# Mutating a nanobody against a TipAS domain

The starting design is a nanobody modelled against a TipAS antibiotic-recognition domain-containing protein from Actinomycetes.

Target sequence: MDEVSLYLDLVERVLREDPQQREGQAHMNALQRQWPDLAKQIAGTDLDPFSLDHRLPVYLAWVERQLGSSGSPADR

Starting nanobody: QVQLVESGGGLVQAGGSLRLSCAASGFTINDFAAGWYRQAPGKQRELVAAIYVRGFTLYADFVKGRFTISRGNAKNTVYLQMNSLSVEDTAVYYCATVVIDPPRPSYYEYWGQGTQVTVSS

Predicted starting complex, target first:
């Protein structure tokens, strides 16, 4: 199971723990729980969906690249 | 230049189906996340469905189970199959793609011009 699949499973668990939270809130809470350094990088930016669910599609594009590029030769 | 062109909209009776196509030119759409959005008059634009580079999908709660987003592997195209349409689905449907610049939390969006979907009862 890859890291994106684990992330999506965690989001579903977070949402079950508090079903009244917004979807974007559940995503950021899940990211903070398992990948706190990534949550720190994105919190408060234009990608942060915590209070703005309409950002979720772009947020997920960023997250999938971060979780999929672990150990990548991306340092320049 | 980068361009997205939607097609496949039109008039359809409630309960009917439509297949929307988004043809990309100037870039390879499969290298980026892509999605369908819709906007009805006087309402905010809202996500319908997105498909990601790794193939996972995201659906808005209102469309899950009725609509399917997919890629046309060899055609530089993204599709939206829309089944069991109702009058509430009447809107302009837009194709969009997102280019991100990791690790920076920044991005660019490219949008098509939209295709009208009208569902009559």
């Amino acid at each position: 199971m890859d890291e994106v699949s684990l992330y999506l499973d965690l989001v579903e668990r977070v949402l079950r723990e508090d079903p009244q939270q917004r979807e974007g809130q559940a995503h950021m809470n899940a990211l903070q729980r398992q990948w706190p350094d990534l949550a720190k990088q994105i919190a408060g930016t234009d990608l942060d969906p915590f209070s703005l669910d309409h950002r979720l599609p772009v947020y997920l594009a960023w997250v999938e690249r971060q979780l999929g590029s672990s150990g990548s030769p991306a340092d320049r | 230049q980068v361009q997205l062109v939607e097609s496949g909209g039109g008039l359809v009776q409630a309960g009917g189906s439509l297949r929307l196509s988004c043809a990309a030119s100037g870039f390879t759409i499969n290298d980026f996340a892509a999605g369908w959005y819709r906007q009805a008059p006087g309402k905010q634009r809202e996500l319908v469905a997105a498909i990601y580079v790794r193939g996972f999908t995201l659906y808005a709660d209102f469309v899950k189970g009725r609509f399917t987003i997919s890629r046309g592997n060899a055609k530089n195209t993204v599709y939206l199959q829309m089944n069991s349409l109702s009058v509430e689905d009447t809107a302009v449907y837009y194709c969009a793609t997102v280019v991100i610049d990791p690790p920076r939390p920044s991005y660019y969006e490219y949008w098509g011009q939209g295709t009208q979907v009208t569902v009559s009862s």

Numbering is sequential along each chain and follows no antibody scheme. The nanobody's CDR2 and CDR3 loops sit against the target helix that spans Leu56 to Gly68. From CDR2, Tyr52 lies along this helix, while Arg54 and Phe56 also reach the target's N-terminal segment. From CDR3, Val98, Ile100 and Tyr107 cover target Leu47, Val58, Ala61, Trp62 and Arg65.

Every structure here is computed, and every binding outcome is inferred from those models rather than measured. Each mutant is built on the current lead, initially the starting design, and compared with it.

## R104F

What happens when CDR3's Arg104 becomes phenylalanine?

Result: Predicted affinity increases, and R104F becomes the current lead. Arg104 made a backbone hydrogen bond to target Trp62. Phe104 instead rests against target Gln41, Ile42 and Trp62, probably burying more nonpolar surface.

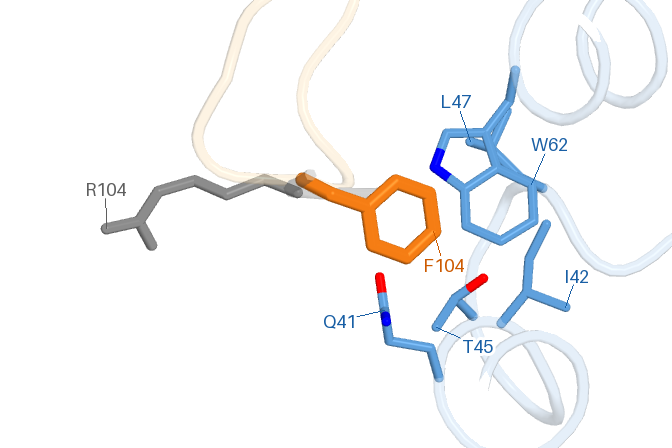
R104F near target Gln41, Ile42 and Trp62, with the old side chain gray, the new one orange and target residues blue. The close-ups each come from a single predicted structure, whose polar contacts are dashed; some don't hold up in repeat predictions, and the text doesn't count them.

## V98F/P102D

How does CDR3 fare with a ring at 98 and an acid at 102?

Result: Predicted affinity is essentially unchanged, so the lead stays. Phe98 keeps valine's contact with target Val58 and adds Pro57. Asp102 forms a salt bridge with target Arg65, where the lead's proline had no steady contact. The mutations may each be neutral or may cancel.

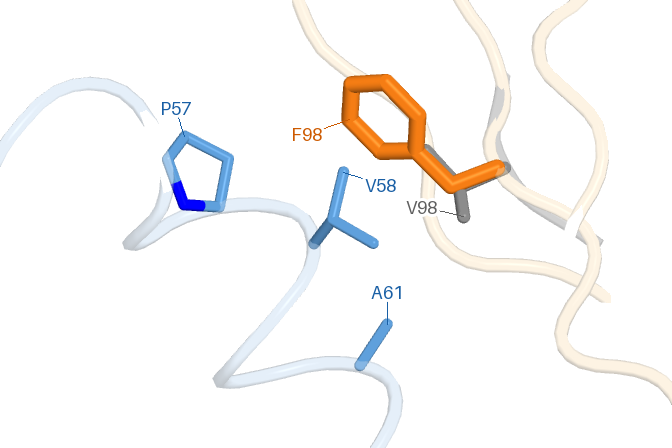
V98F beside target Pro57, Val58 and Ala61.

## L58T/F104A

What follows from putting threonine at binder position 58 and alanine at 104?

Result: This is a poorer predicted binder and is set aside. Thr58 trades leucine's contact with target Pro57 for a graze of Leu60, and Ala104 loses the ring's packing. Binder Asp31, Ala33 and Val53 gain contacts, but Tyr52 loses its hydrogen bond. Either mutation could be responsible.

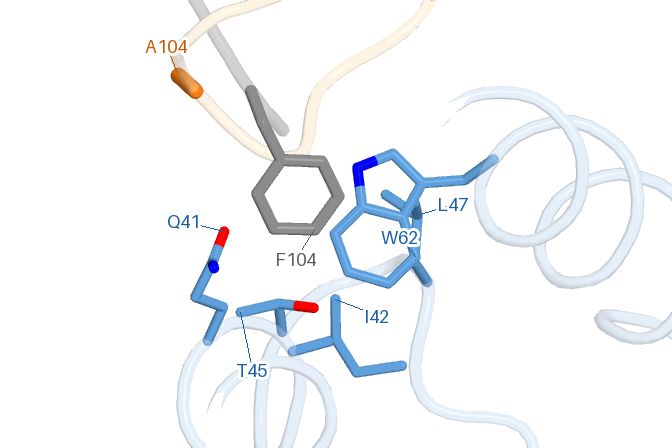
F104A near target Gln41, Ile42 and Trp62.

## V98T

Does it matter if binder Val98 becomes the similarly shaped threonine?

Result: Predicted affinity decreases sharply, and valine stays. Both residues touch target Val58, so the contacts alone do not explain the drop. A likely cause is the cost of burying a hydroxyl against a nonpolar side chain.

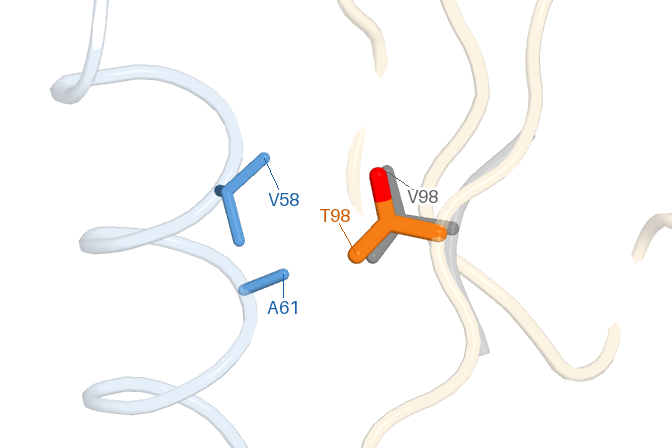
V98T beside target Val58 and Ala61.

## V98Q

What does glutamine do at the same position?

Result: V98Q is expected to hurt greatly and is dropped. Valine sat against target Val58, whereas this mutant cannot be placed reliably on the target. Together with threonine, it suggests that the site disfavors polar groups.

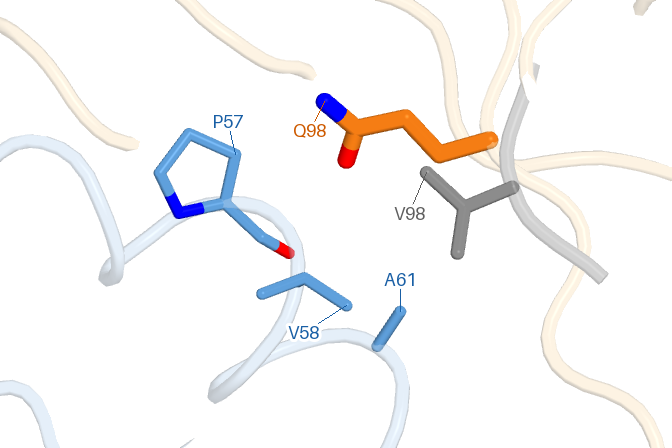
V98Q with target Pro57, Val58 and Ala61.

## Y52I

How does isoleucine compare with CDR2's Tyr52?

Result: The mutant is predicted to bind far more weakly, so tyrosine remains. Tyr52 lay against target Leu60 and Ala61 and hydrogen-bonded to the Pro57 backbone. Ile52 touches target Leu60 and Glu64 but cannot make that bond. Binder Phe56 and Leu58 also lose contacts, suggesting that tyrosine helps seat the loop.

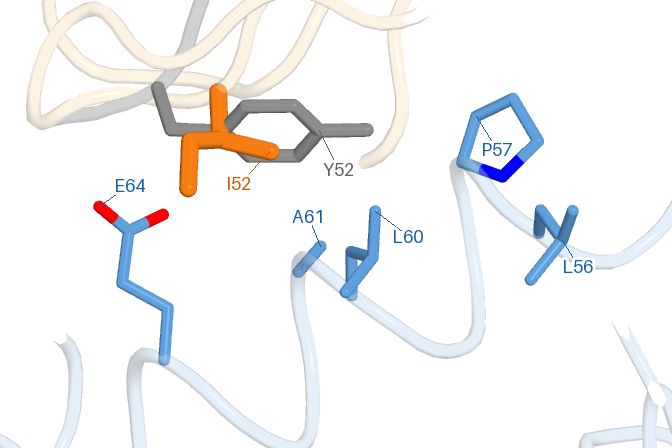
Y52I among target Pro57, Leu60, Ala61 and Glu64.

## F56Y/F104L

What if binder Phe56 becomes tyrosine and Phe104 becomes leucine?

Result: The pair gives a much poorer predicted binder and is discarded. Tyr56 retains target Val4 and Leu8 and hydrogen-bonds to Asp2 and Ser5, but loses Glu64. Leu104 gives up target Gln41 and Ile42 and only brushes Trp62. This mutant cannot separate the two effects.

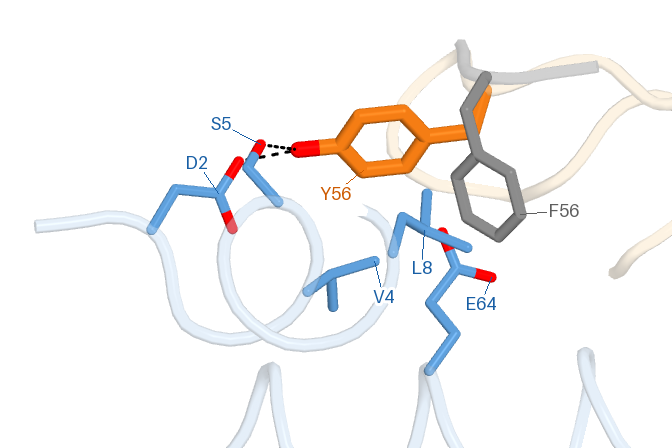
F56Y near target Asp2, Val4, Ser5 and Leu8.

## I100V/F104R

What comes of shortening binder Ile100 to valine while restoring Arg104?

Result: Predicted affinity increases, making this the current lead. Val100 still contacts target Ala61, Trp62 and Arg65, though a backbone hydrogen bond to Arg65 goes. Arg104 exchanges the ring's packing for its earlier backbone bond to target Trp62. Binder Tyr52 and Val53 now meet target Glu64, and binder Val98 reaches target Ala61.

This mutant differs from the start only by I100V, so valine accounts for the gain over that design. Perhaps its smaller size lets neighboring residues settle closer to the helix.

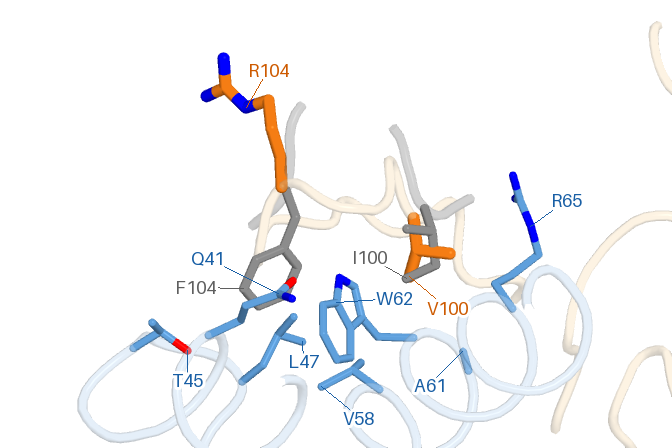
I100V/F104R with target Gln41, Ala61, Trp62 and Arg65.

## R54S

How does serine serve in place of CDR2's Arg54?

Result: R54S is expected to hurt and is not kept. The backbone hydrogen bond to target Glu64 survives, and serine replaces arginine's packing there with another hydrogen bond. Binder Leu58 also loses target Pro57. The new bond apparently does not repay the lost packing.

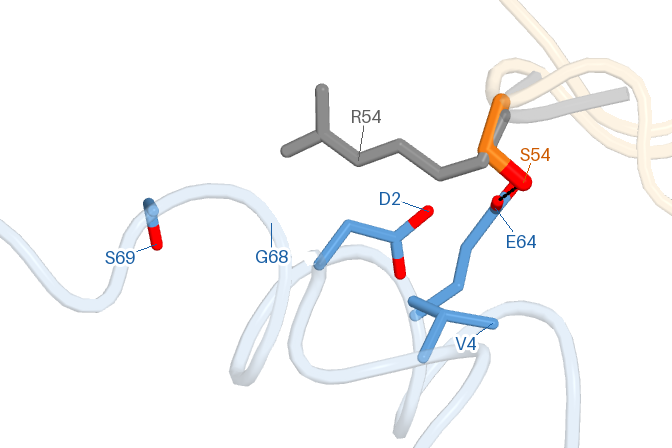
R54S near target Asp2, Val4 and Glu64.

## Y107E

What is the effect of replacing CDR3's Tyr107 with glutamate?

Result: Predicted affinity decreases steeply, and the lead stands. Tyrosine covered target Leu47 and Val58, but the mutant yields no dependable binding arrangement. A carboxylate is presumably a poor partner for that hydrophobic patch.

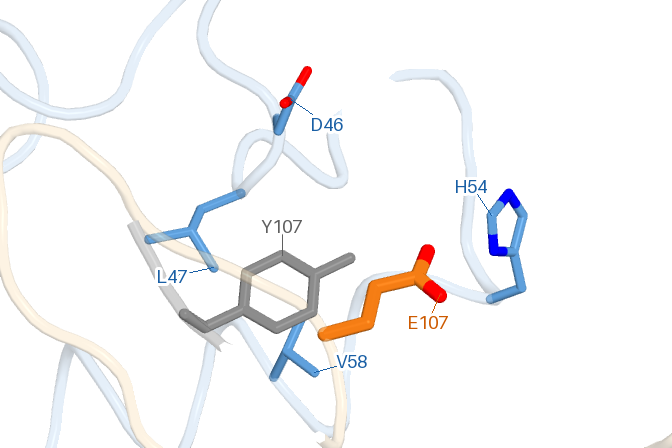
Y107E overlaid on the lead's pose, near target Asp46, Leu47 and Val58.

## V100M

How does the longer methionine fare at binder position 100?

Result: Much weaker binding is predicted, so Val100 stays. Methionine touches the same target residues, Ala61, Trp62 and Arg65, but the contacts recently gained by binder Tyr52, Val53 and Val98 disappear. This fits the idea that bulk here holds the nanobody away from the helix.

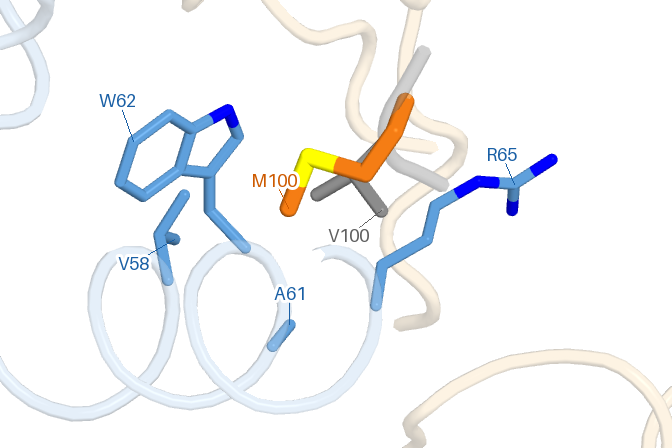
V100M against target Ala61, Trp62 and Arg65.

## Y107D

What happens with aspartate in place of binder Tyr107?

Result: This is a far poorer predicted binder and is dropped. No trustworthy model of the complex emerges. As with glutamate, the likely costs are uncovering target Leu47 and Val58 and bringing negative charge near target Asp46.

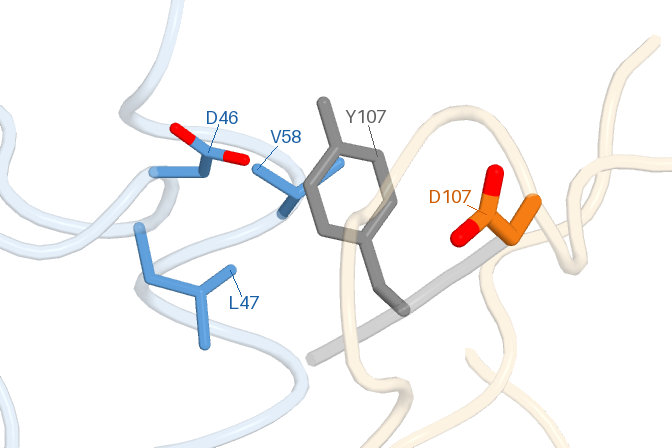
Y107D overlaid on the lead's pose, beside target Asp46, Leu47 and Val58.

## P102D/E109D

What do aspartates at CDR3 positions 102 and 109 do together?

Result: Predicted affinity decreases, and neither is kept. Asp102 gains a salt bridge to target Arg65 but loses proline's contacts with Trp62 and Gln66. Asp109 loses glutamate's faint touch on target Val58. Binder Pro105 gains packing, while Tyr52, Val53 and Val98 lose some. Neither mutation can be singled out.

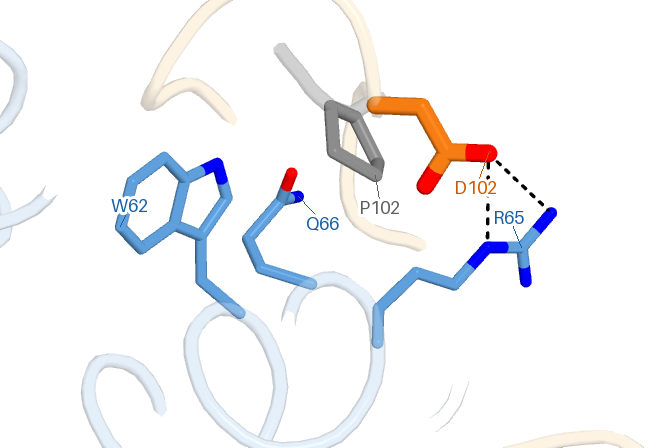
P102D near target Trp62, Arg65 and Gln66.

## Y52N

How does asparagine perform in place of binder Tyr52?

Result: Y52N is expected to hurt severely, so the lead is unchanged. Tyrosine spanned target Pro57, Leu60, Ala61 and Glu64, whereas the mutant's placement is uncertain. Asparagine can form hydrogen bonds but probably lacks the ring's reach and surface.

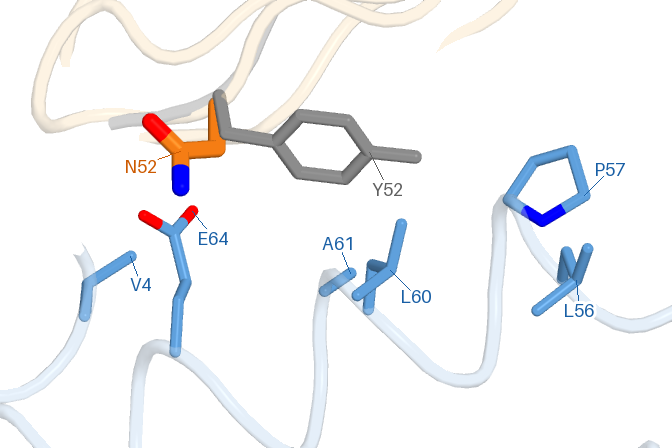
Y52N overlaid on the lead's pose, with target Pro57, Leu60, Ala61 and Glu64.

## E109I

What if CDR3's Glu109 becomes isoleucine?

Result: The mutant is predicted to bind more tightly and becomes the current lead. Glutamate only skimmed target Val58, while isoleucine nestles against it. This plausibly extends the hydrophobic cover supplied by binder Val98 and Tyr107.

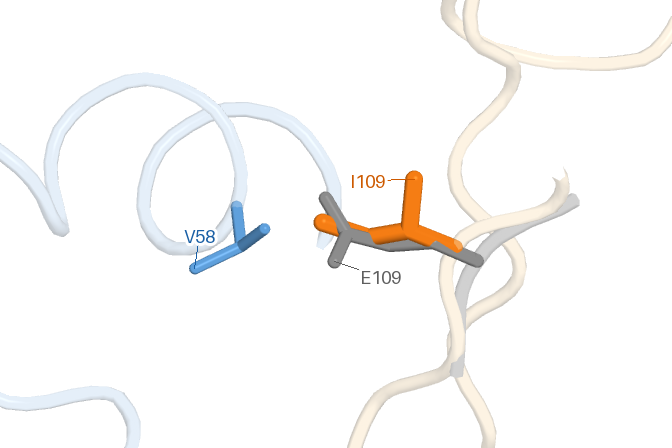
E109I beside target Val58.

## F56Y

What does adding a hydroxyl to binder Phe56 do on its own?

Result: Predicted affinity decreases greatly, and phenylalanine stays. Tyr56 keeps target Val4 and Leu8 but loses Leu60 and Glu64, and binder Val53 and Leu58 also shed contacts. Accommodating the hydroxyl may displace the ring from its seat between the target helices.

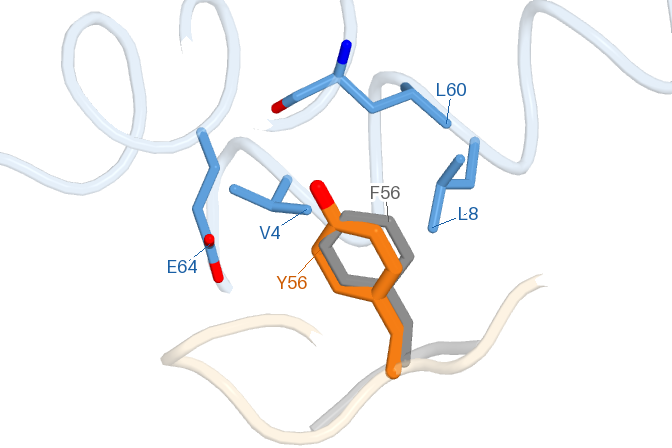
F56Y among target Val4, Leu8, Leu60 and Glu64.

## R54S/Y107F

How does the nanobody respond to serine at 54 with phenylalanine at 107?

Result: It is predicted to bind more weakly, and the lead holds. Phe107 preserves tyrosine's contacts. Ser54 adds a hydrogen bond to target Glu64 but loses arginine's salt bridge to Asp2 and its packing against Val4 and Glu64. Neighboring CDR2 residues lose packing too. Its earlier solo result makes R54S the likelier cause.

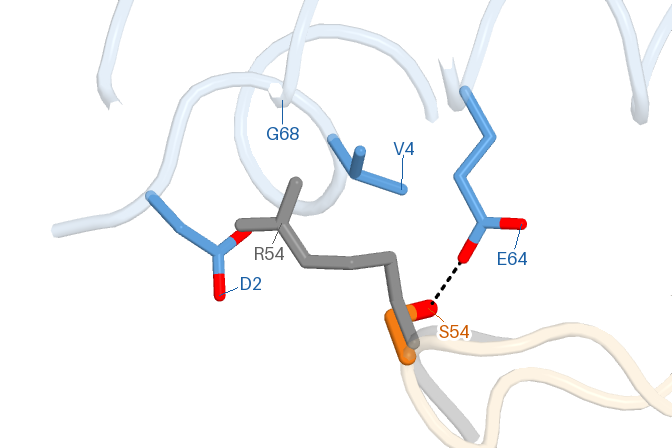
R54S with target Asp2, Val4, Glu64 and Gly68.

## F56K/P103I

What results from lysine at binder position 56 and isoleucine at 103?

Result: The pair is expected to hurt badly and is discarded. The models do not settle on a reliable complex. Phe56 was lodged among target Val4, Leu8, Leu60 and Glu64, whereas Pro103 made only glancing contacts. Lysine's charge is therefore a plausible cause, though it is not isolated.

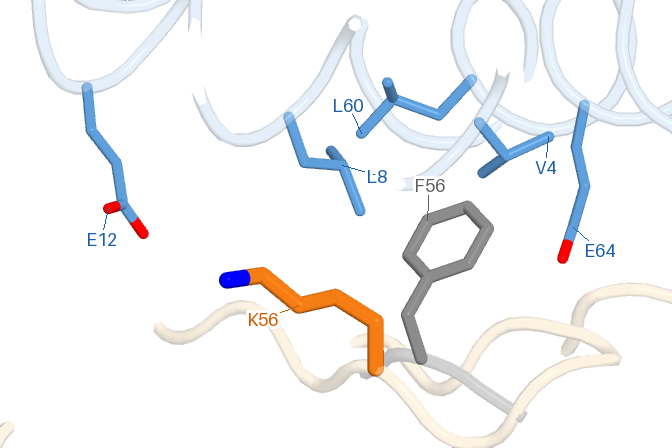
F56K near target Val4, Leu8, Leu60 and Glu64.

## Y107F

What happens when binder Tyr107 loses only its hydroxyl?

Result: Predicted affinity stays about level, and the lead is retained. Both rings contact target Asp46, Leu47 and Val58, so the hydroxyl appears dispensable. This also supports R54S as the source of the loss in R54S/Y107F.

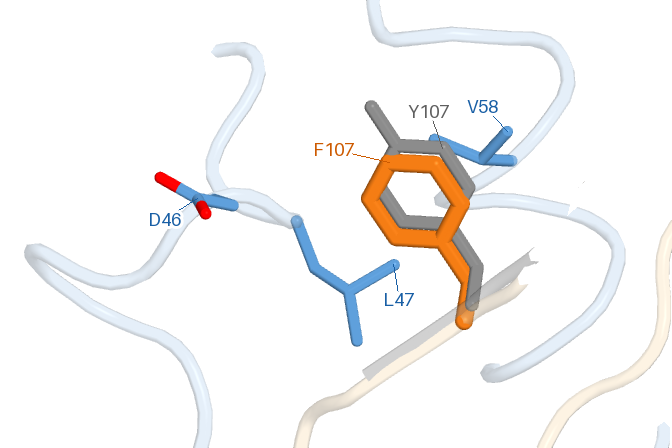
Y107F beside target Asp46, Leu47 and Val58.

## The final design: I100V/E109I

The best design carries I100V/E109I, with position 104 back at arginine. It is a far better predicted binder than the start, and its interface is modelled with confidence.

Final sequence: QVQLVESGGGLVQAGGSLRLSCAASGFTINDFAAGWYRQAPGKQRELVAAIYVRGFTLYADFVKGRFTISRGNAKNTVYLQMNSLSVEDTAVYYCATVVVDPPRPSYYIYWGQGTQVTVSS

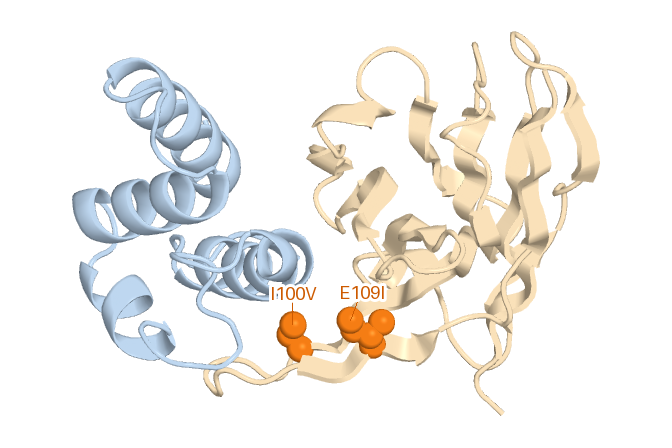
The final complex, with the target pale blue, the binder pale orange and the I100V/E109I side chains as orange spheres.

## What this target wants from a binder

The predictions favor closely fitted nonpolar side chains along the target helix. In CDR2, they favor Tyr52 for its ring and its hydrogen bond to target Pro57, Phe56 against target Val4, Leu8 and Leu60, and Arg54 reaching target Asp2 and Glu64.

In CDR3, they favor a compact valine at 100, facing target Ala61 and Trp62. Target Val58 is best surrounded by a nonpolar residue at binder position 98, tyrosine or phenylalanine at 107, and isoleucine at 109. Binder Phe104 is expected to help alongside Ile100 but is untested with Val100.

The predictions disfavor polar residues at binder position 98, extra bulk at 100, acids at 107, a hydroxyl on the ring at 56, serine at 54 and loss of the tyrosine at 52. In these mutants, new hydrogen bonds and salt bridges do not appear to make up for lost packing.